The target, a bacteriocin transporter from Bacillales (possibly one domain of it): MKNKIFGAILYLSLALGLSTAAYASTEYAEGGTWSHGVGSKYVWSYYYHGHKGHGATAIGKYRSFSGYTRAGVKAKASATKNNWWVNRAYYNIY

The starting binder, a nanobody of 114 residues: QVQLVESGGGLVQAEGSLRLSCLVSGDLFSIAVLGWYRQAPGKQREFVARINSEDITDYADSVRGRFTISKDNSKKTLYLQMGSLQPEDTAVYYCRLYLLRDYWGQGTQVTVSS

Predicted complex (target, then binder):
Amino acid sequence: MKNKIFGAILYLSLALGLSTAAYASTEYAEGGTWSHGVGSKYVWSYYYHGHKGHGATAIGKYRSFSGYTRAGVKAKASATKNNWWVNRAYYNIY
Amino acid sequence: QVQLVESGGGLVQAEGSLRLSCLVSGDLFSIAVLGWYRQAPGKQREFVARINSEDITDYADSVRGRFTISKDNSKKTLYLQMGSLQPEDTAVYYCRLYLLRDYWGQGTQVTVSS
């Protein structure tokens, strides 16, 4: 069964009074926790599953794979943001 | 949530000028790629112009030299200045923002009469 959780947009105010925009979402997905987003420089995908082997993928200027990650360990992938096209974030379960 | 609203379309005579605006709600404006696309009746939607977060621009060959894309980060507004308009520029013009996914506006009609 697929759980839908709406994403969250985070604004961070820097100590210098500047706003830093980023899109970030954390949601429950397929029995695990998926956090993903894109800021000024990076696209990222983090996925944790307590019971199954899993992975995370981020696609920006290049594809970044966490590789197989055992249950109980957070899978992490990030890539430099593609500033000419859409960026992608994925997770998978084995 | 990102919403895009185009304005500034209308009827204009050939060789005339028109300026389109796209107001973007939400907070992704400064870090995204922003662009204009158009669709004439019976044709596929086609690329017109885009500007990235480093203010580097790219144009379709059919509009290069006649159209200018620009943006104002403080107003969260994307612009398309269209000059030397011809009847073949007649189309619905769409604003696009892309970062992790695509966002599209509802479109604004531009009609160039001969």
């Amino acid at each position: 069964m697929k759980n839908k959780i709406f994403g969250a947009i985070l604004y961070l105010s820097l100590a210098l009074g500047l706003s830093t925009a980023a899109y970030a979402s954390t949601e429950y997905a397929e029995g695990g926790t998926w956090s993903h987003g894109v800021g000024s420089k990076y696209v990222w995908s983090y996925y944790y599953h307590g019971h199954k082997g899993h992975g995370a993928t981020a696609i920006g200027k290049y594809r970044s794979f966490s590789g197989y990650t055992r249950a109980g360990v957070k899978a992490k992938a990030s890539a430099t943001k593609n500033n000419w096209w859409v960026n992608r974030a994925y997770y998978n379960i084995y | 949530q990102v919403q895009l609203v185009e304005s500034g379309g209308g009827l204009v005579q050939a060789e005339g000028s028109l300026r389109l605006s796209c107001l973007v709600s939400g907070d992704l404006f400064s870090i995204a790629v922003l662009g204009w696309y158009r669709q004439a009746p019976g044709k596929q939607r086609e690329f017109v112009a885009r500007i990235n977060s480093e203010d580097i621009t790219d144009y379709a060959d059919s509009v290069r030299g006649r159209f200018t894309i620009s943006k104002d980060n403080s107003k969260k507004t994307l612009y398309l200045q269209m000059g030397s308009l011809q009847p073949e520029d007649t189309a619905v013009y769409y604003c696009r923002l892309y970062l992790l996914r695509d966002y599209w506006g509802q479109g604004t009609q531009v009609t160039v009469s001969s």

The site combined the target's strand residues Tyr23, His36, Gly37, Val38, Val43 and Arg88 with its loop residues Ala21, Ala22, Gly39, Lys81 and Asn83 to Asn87. The nanobody's CDR1 lay mainly near Ala21 and Tyr23, CDR2 gathered around Asn83 and Trp84, and CDR3 ran along Trp85 to Arg88. Numbering is sequential along each chain, with no antibody scheme applied.

All structures here were computed, and every effect on binding is a prediction drawn from the modelled interface, not a measurement. Each mutant was built on the best design so far, the template, and compared with it.

L99Y, in CDR3, was predicted to impair binding severely. The binder's Leu99 had rested against the target's Val38, with its backbone hydrogen-bonded to Asn87. With tyrosine there, no reliable complex emerged, perhaps because a broad ring could not fit where two backbones came so close.

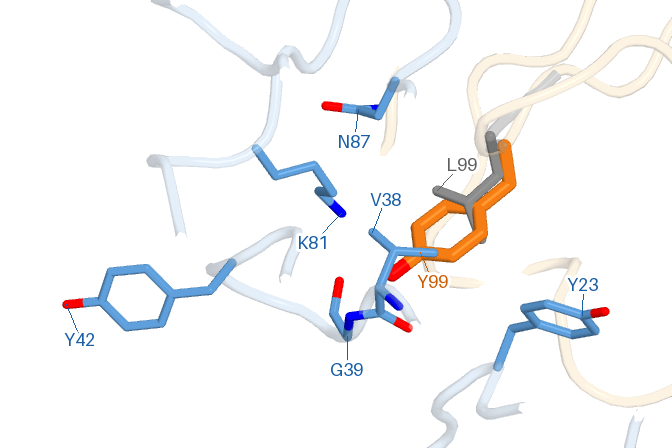
L99Y overlaid on the template's pose near target Tyr23, Val38 and Asn87, with the old side chain gray, the new one orange and target residues blue. Only one of the repeated predictions is pictured each time, with dashes for its possible hydrogen bonds; the description keeps to bonds found in a majority of the models.

L99A was also predicted to impair binding, though less drastically. Alanine kept the backbone pairing with the target's Asn87 but no longer reached Val38. The binder's Ile31 picked up Ala22 and Val38, while its Leu100 lost Arg88. A lone methyl group probably left too much nonpolar surface uncovered.

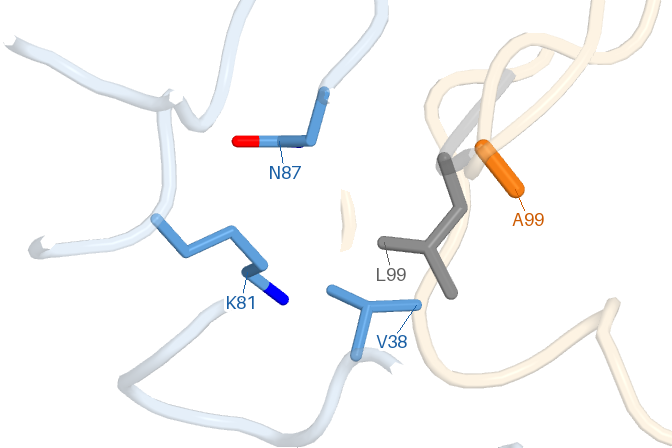
L99A beside target Val38, Lys81 and Asn87.

In CDR1, L28V improved predicted binding and became the template. Valine lay against the target's Tyr23, as leucine had. The binder's Ile31 gained contact with Ala22, although Leu99 gave up a hydrogen bond to Asn87 while keeping its backbone pairing. The shorter side chain may have let the loop settle more comfortably.

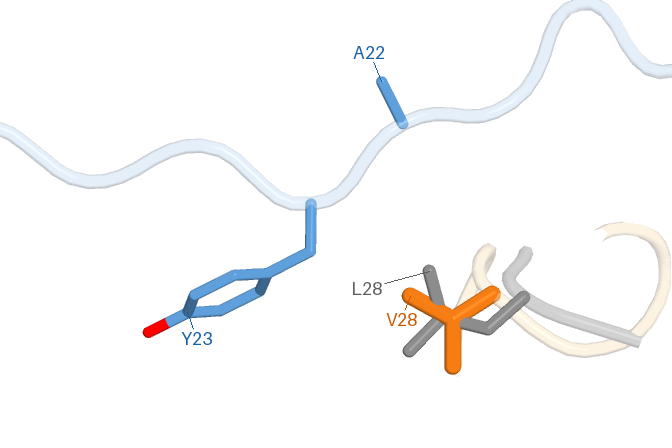
L28V with target Ala22 and Tyr23.

L99H brought a large predicted loss of binding. In the new template, Leu99 touched both Tyr23 and Val38 of the target. Histidine, a polar ring, seems a poor match for that greasy patch, and the mutant could not be placed with confidence.

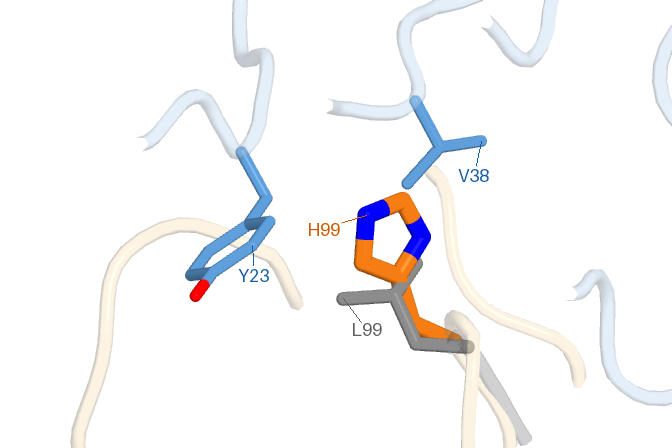
L99H overlaid on the template's pose, with target Tyr23 and Val38.

R101K, further along CDR3, left predicted binding about the same and was not kept. Arginine had only grazed the target's Val86, Asn87 and Arg88, and lysine grazed Val86 and Arg88. Trading one long, positive side chain for another apparently mattered little at the rim.

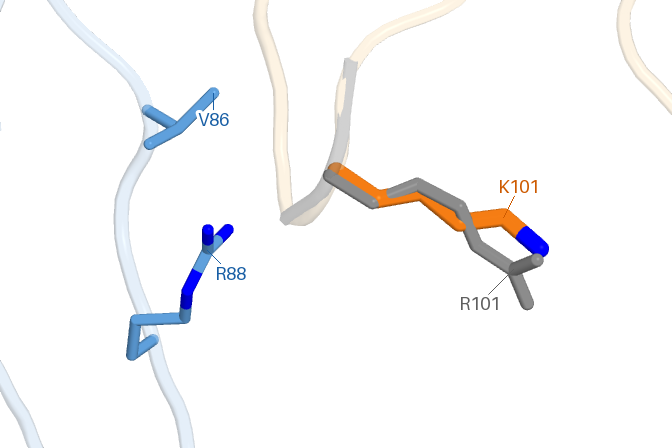
R101K near target Val86 and Arg88.

L99F was predicted to impair binding heavily. Phenylalanine is hydrophobic like leucine, yet no trustworthy pose replaced the one in which Leu99 met the target's Tyr23 and Val38. That suggested the position was sensitive to shape as well as polarity.

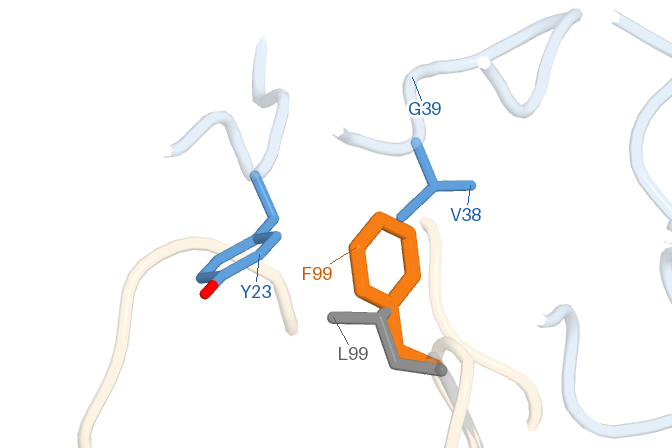
L99F overlaid on the template's pose, with target Tyr23, Val38 and Gly39.

Together, I56L in CDR2 and L100V in CDR3 sharply impaired predicted binding. Ile56 had leaned on the target's Trp84. Leu100 had nestled among Tyr23, Gly37, Val38, Asn87 and Arg88, with a backbone hydrogen bond to the last of these. The mutant had no dependable pose. Valine may have been too short for that hollow, but the two substitutions were not separated.

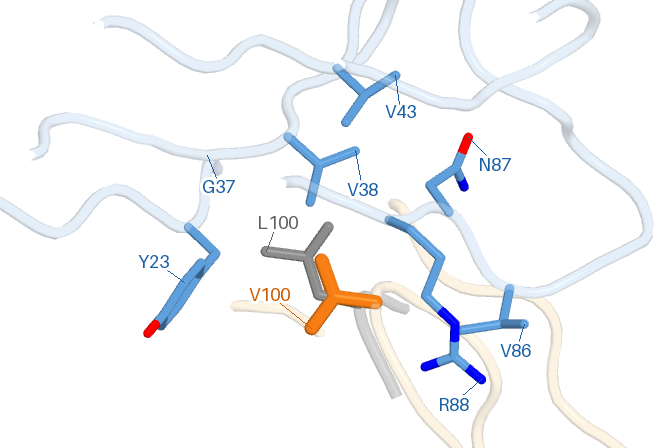
L100V overlaid on the template's pose, among target Tyr23, Gly37, Val38, Asn87 and Arg88.

Pairing D27T in CDR1 with I56L was predicted to improve binding, and both were carried forward. Asp27, hydrogen-bonded to the target's Tyr11 in the starting design, had by now only been brushing Ala21, and threonine brushed Tyr23 instead. Leu56 stayed against Trp84. Elsewhere, the binder's Val28 gained Ala22, and its Asn52 formed a hydrogen bond to the backbone of Asn83. Neither substitution could be credited alone, but with Leu56 tolerated here, L100V looked the likelier cause of the previous loss.

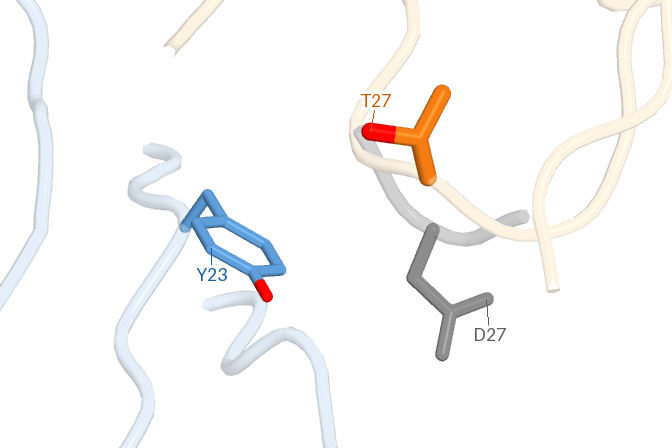
D27T next to target Tyr23.

Predicted binding was essentially unchanged by R50K in CDR2, so arginine stayed. Both side chains lay against the target's Trp84 and hydrogen-bonded to its backbone. A long aliphatic stem ending in a positive donor appeared to be enough.

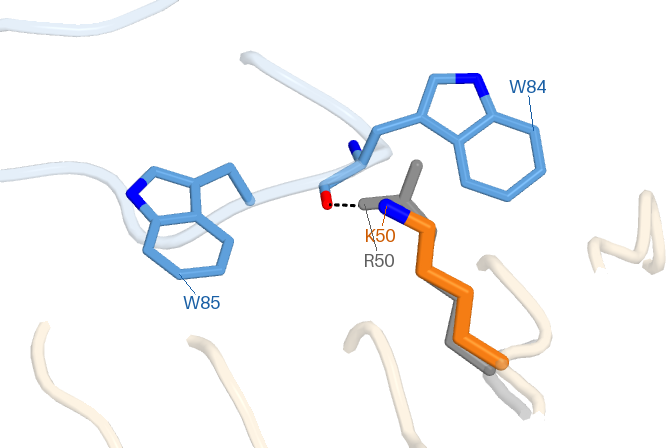
R50K with target Trp84 and Trp85.

The combination of N52S in CDR2 and R96I in CDR3 was predicted to impair binding greatly. Serine still touched the target's Trp84 but lost asparagine's packing and hydrogen bond with Asn83. Arg96 had skimmed Trp85, whereas isoleucine made no lasting contact. The binder's Arg50 also left Trp84 for Trp85, and Val28 lost Ala22. A new hydrogen bond from Glu54 to Asn83 did not compensate. The loosened hold on this target loop was a plausible cause, though either substitution could have triggered it.

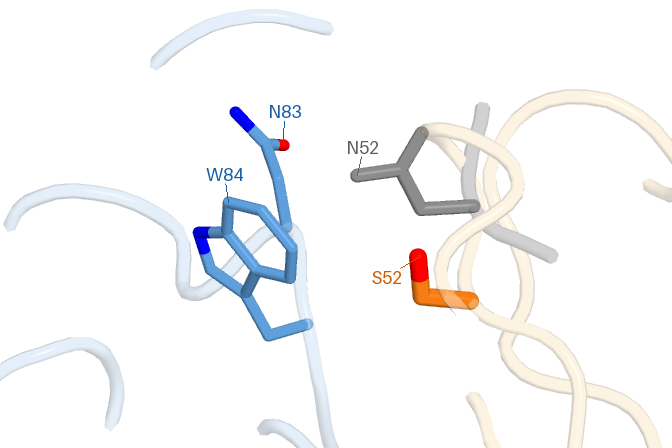
N52S with target Asn83 and Trp84.

With I31Y in CDR1, predicted binding fell steeply. Isoleucine had sat against the target's Ala21, Ala22, Val38 and Gly39, its backbone hydrogen-bonded to Lys81. Tyrosine instead bonded to the backbone of Ser19, Thr20 and Ala21, and lay against Thr20, Ala21, Gly39 and Ser40. The bond to Lys81 vanished, and the binder's Asn52 and Ser53 both let go of Asn83. The larger ring probably won its local contacts by pulling CDR2 out of place.

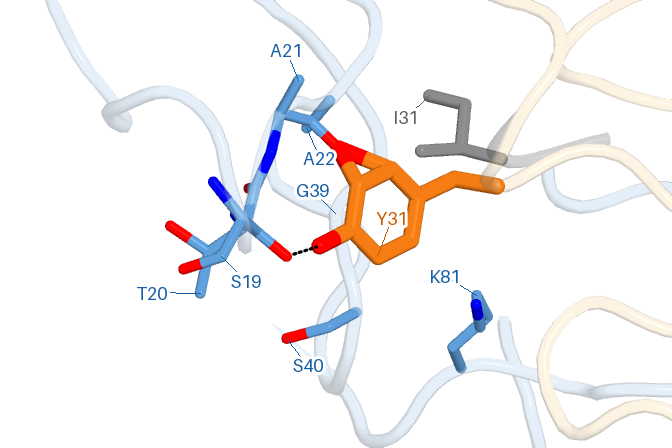
I31Y with target Ser19 to Ala22, Gly39, Ser40 and Lys81.

T27D combined with L100N was predicted to impair binding badly. The nanobody took a different pose, in which Asp27 had no stable partner and Asn100 only skimmed the target's Tyr11 and Val86, having left the hollow by Tyr23, Gly37, Val38 and Asn87. Earlier templates had accommodated Asp27, so the likelier problem was a polar amide at a site that had suited leucine.

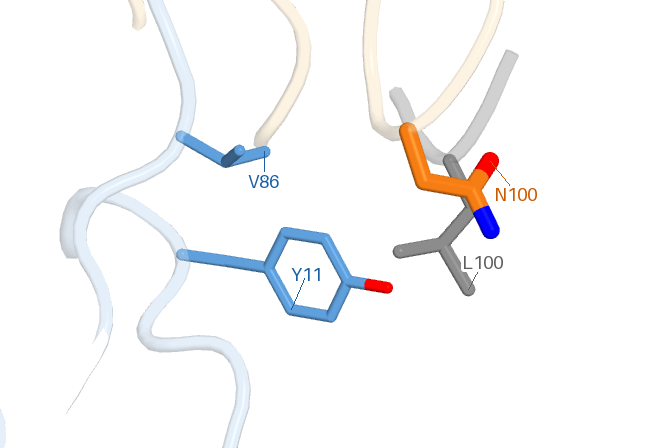
L100N near target Tyr11 and Val86, with the old binder overlaid on the new pose.

L99G caused a major drop in predicted binding and yielded no convincing complex. Glycine removed the side chain that had covered the target's Tyr23 and Val38. Its flexibility may also have unsettled the backbone pairing with Asn87, which alanine had preserved.

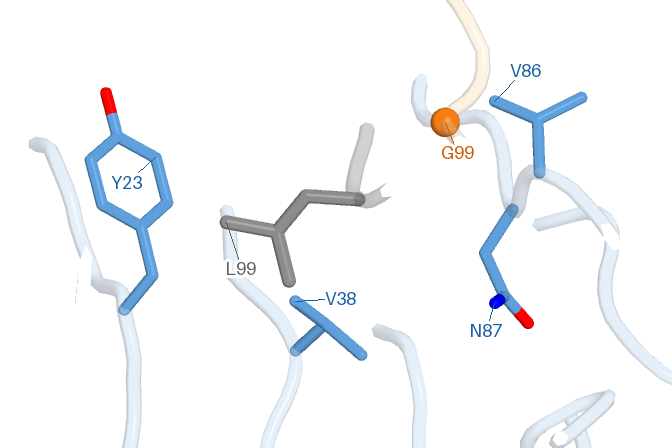
L99G overlaid on the template's pose, with target Tyr23, Val38, Val86 and Asn87.

L99Y, repeated on the current template, was again predicted to impair binding severely, with no reliable pose. The changes in CDR1 and CDR2 had apparently made no room for a ring where leucine met the target's Tyr23 and Val38.

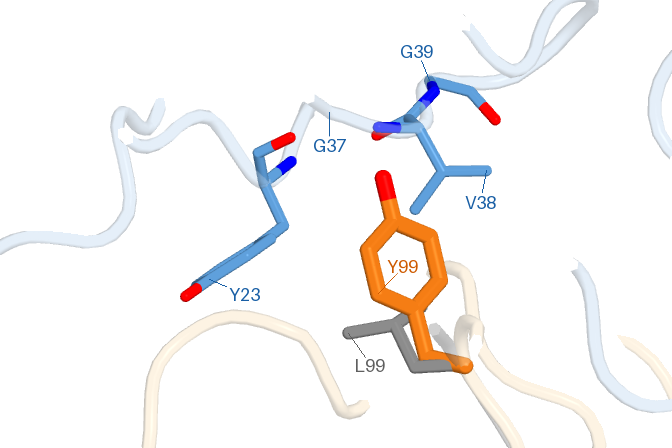
L99Y overlaid on the template's pose, with target Tyr23 and Gly37 to Gly39.

One position earlier in CDR3, Y98L was predicted to improve binding and joined the template. Leucine lay against the target's Trp85 and Val86, just as tyrosine had, so the contacts did not explain the gain. A smaller, purely aliphatic side chain may simply have fitted these nonpolar neighbors better.

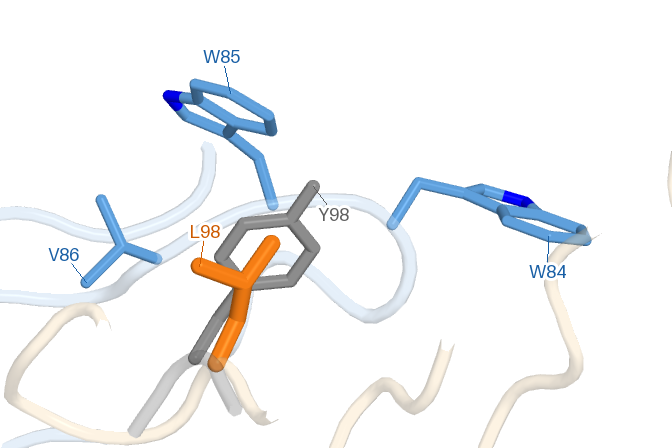
Y98L with target Trp84, Trp85 and Val86.

E54D in CDR2 made no appreciable difference to predicted binding and was set aside. Glutamate had been in marginal contact with the target's Asn83, and aspartate hydrogen-bonded to it. Such a bond at the edge of an interface may gain little, since water can satisfy the same groups.

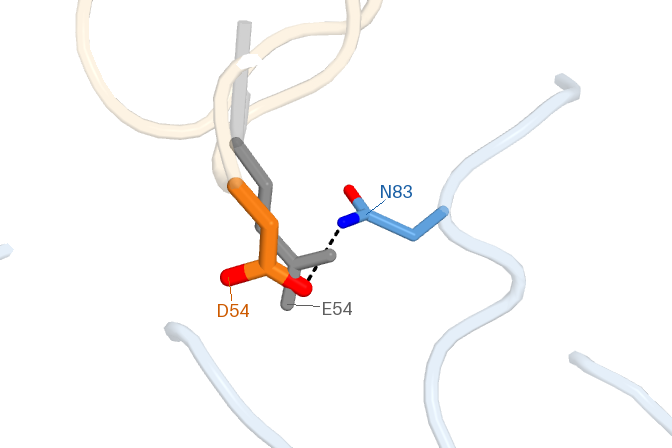
E54D beside target Asn83.

R50G with L99F was predicted to impair binding strongly, and the complex could not be modelled with confidence. Glycine removed the side chain that had held the target's Trp84, while phenylalanine replaced the leucine against Tyr23 and Val38. Because L99F alone had already been very damaging, this revealed little about glycine at position 50.

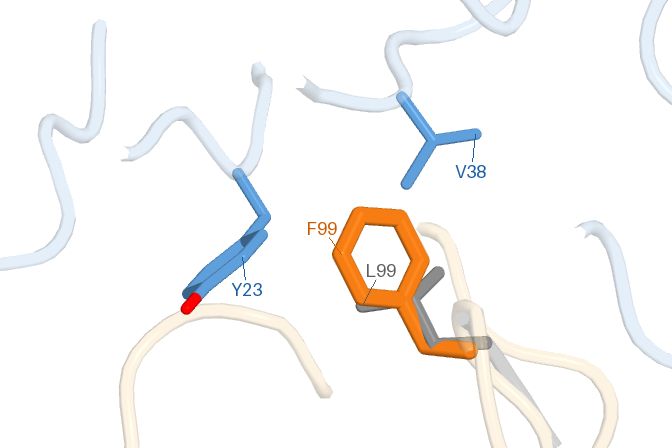
L99F overlaid on the template's pose, with target Tyr23 and Val38.

Predicted binding suffered greatly from N52E together with L98I, and no credible pose was found. Glutamate lacks the side-chain donor with which Asn52 could bond to the backbone of the target's Asn83. Isoleucine branches closer to the backbone than leucine and may have sat poorly against Trp85 and Val86. Either or both could have been responsible.

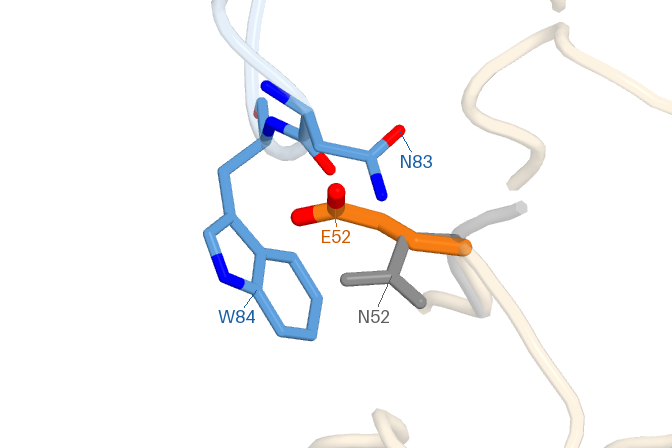
N52E overlaid on the template's pose, with target Asn83 and Trp84.

E54L was predicted to impair binding by a wide margin, leaving the nanobody's placement uncertain. Glu54's faint contact with the target's Asn83 did not account for so large an effect. Since aspartate had been tolerated, the position may favor an acidic or at least polar residue.

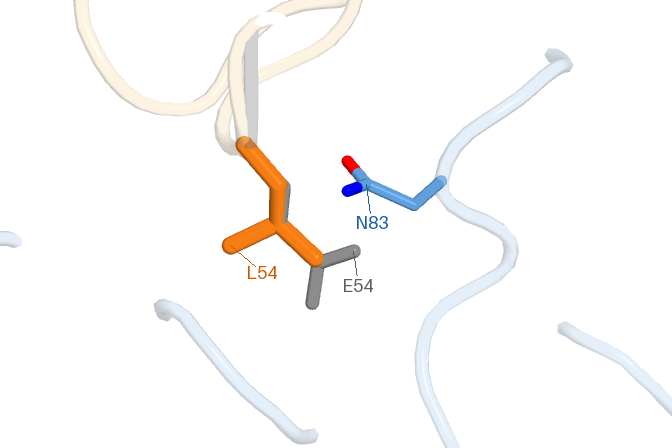
E54L overlaid on the template's pose, beside target Asn83.

The best design carried D27T, L28V, I56L and Y98L. It had a confidently modelled interface and was predicted to bind far better than the starting nanobody.

Its sequence: QVQLVESGGGLVQAEGSLRLSCLVSGTVFSIAVLGWYRQAPGKQREFVARINSEDLTDYADSVRGRFTISKDNSKKTLYLQMGSLQPEDTAVYYCRLLLLRDYWGQGTQVTVSS

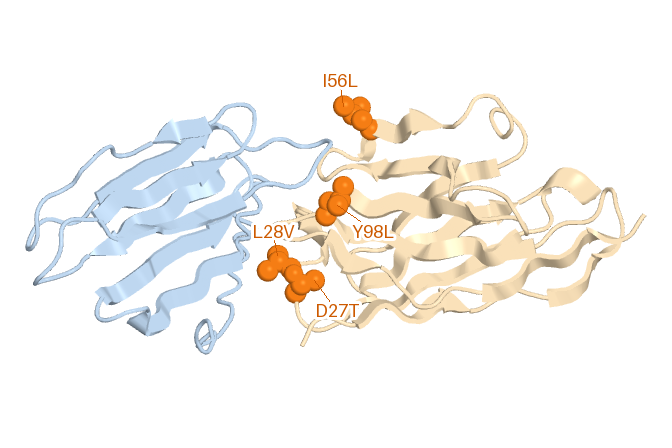
The final complex, with the target pale blue, the binder pale orange and the side chains that differ from the start as orange spheres.

The predictions favored a binder that met this target with mid-sized aliphatic side chains. In CDR3, that meant Leu98 against the target's Trp85 and Val86, Leu99 against Tyr23 and Val38 with its backbone paired to Asn87, and Leu100 in the hollow by Gly37 and Arg88. In CDR1, it meant a compact Val28 on Ala22 and Tyr23, and Ile31 against Ala21, Ala22, Val38 and Gly39. Around the target's Asn83 and Trp84, the favored arrangement combined hydrogen bonds from the binder's Asn52, Ser53 and an arginine or lysine at 50 with nonpolar contact from Val33 and Leu56.

The predictions argued against rings or very small residues at binder position 99, tyrosine at 31 and leucine at 54. Replacing Asn52 or Leu100 also looked risky, though those substitutions were only tried in pairs. Conservative swaps at 50, 54 and 101 changed little, and extra hydrogen bonds alone did not ensure better predicted binding.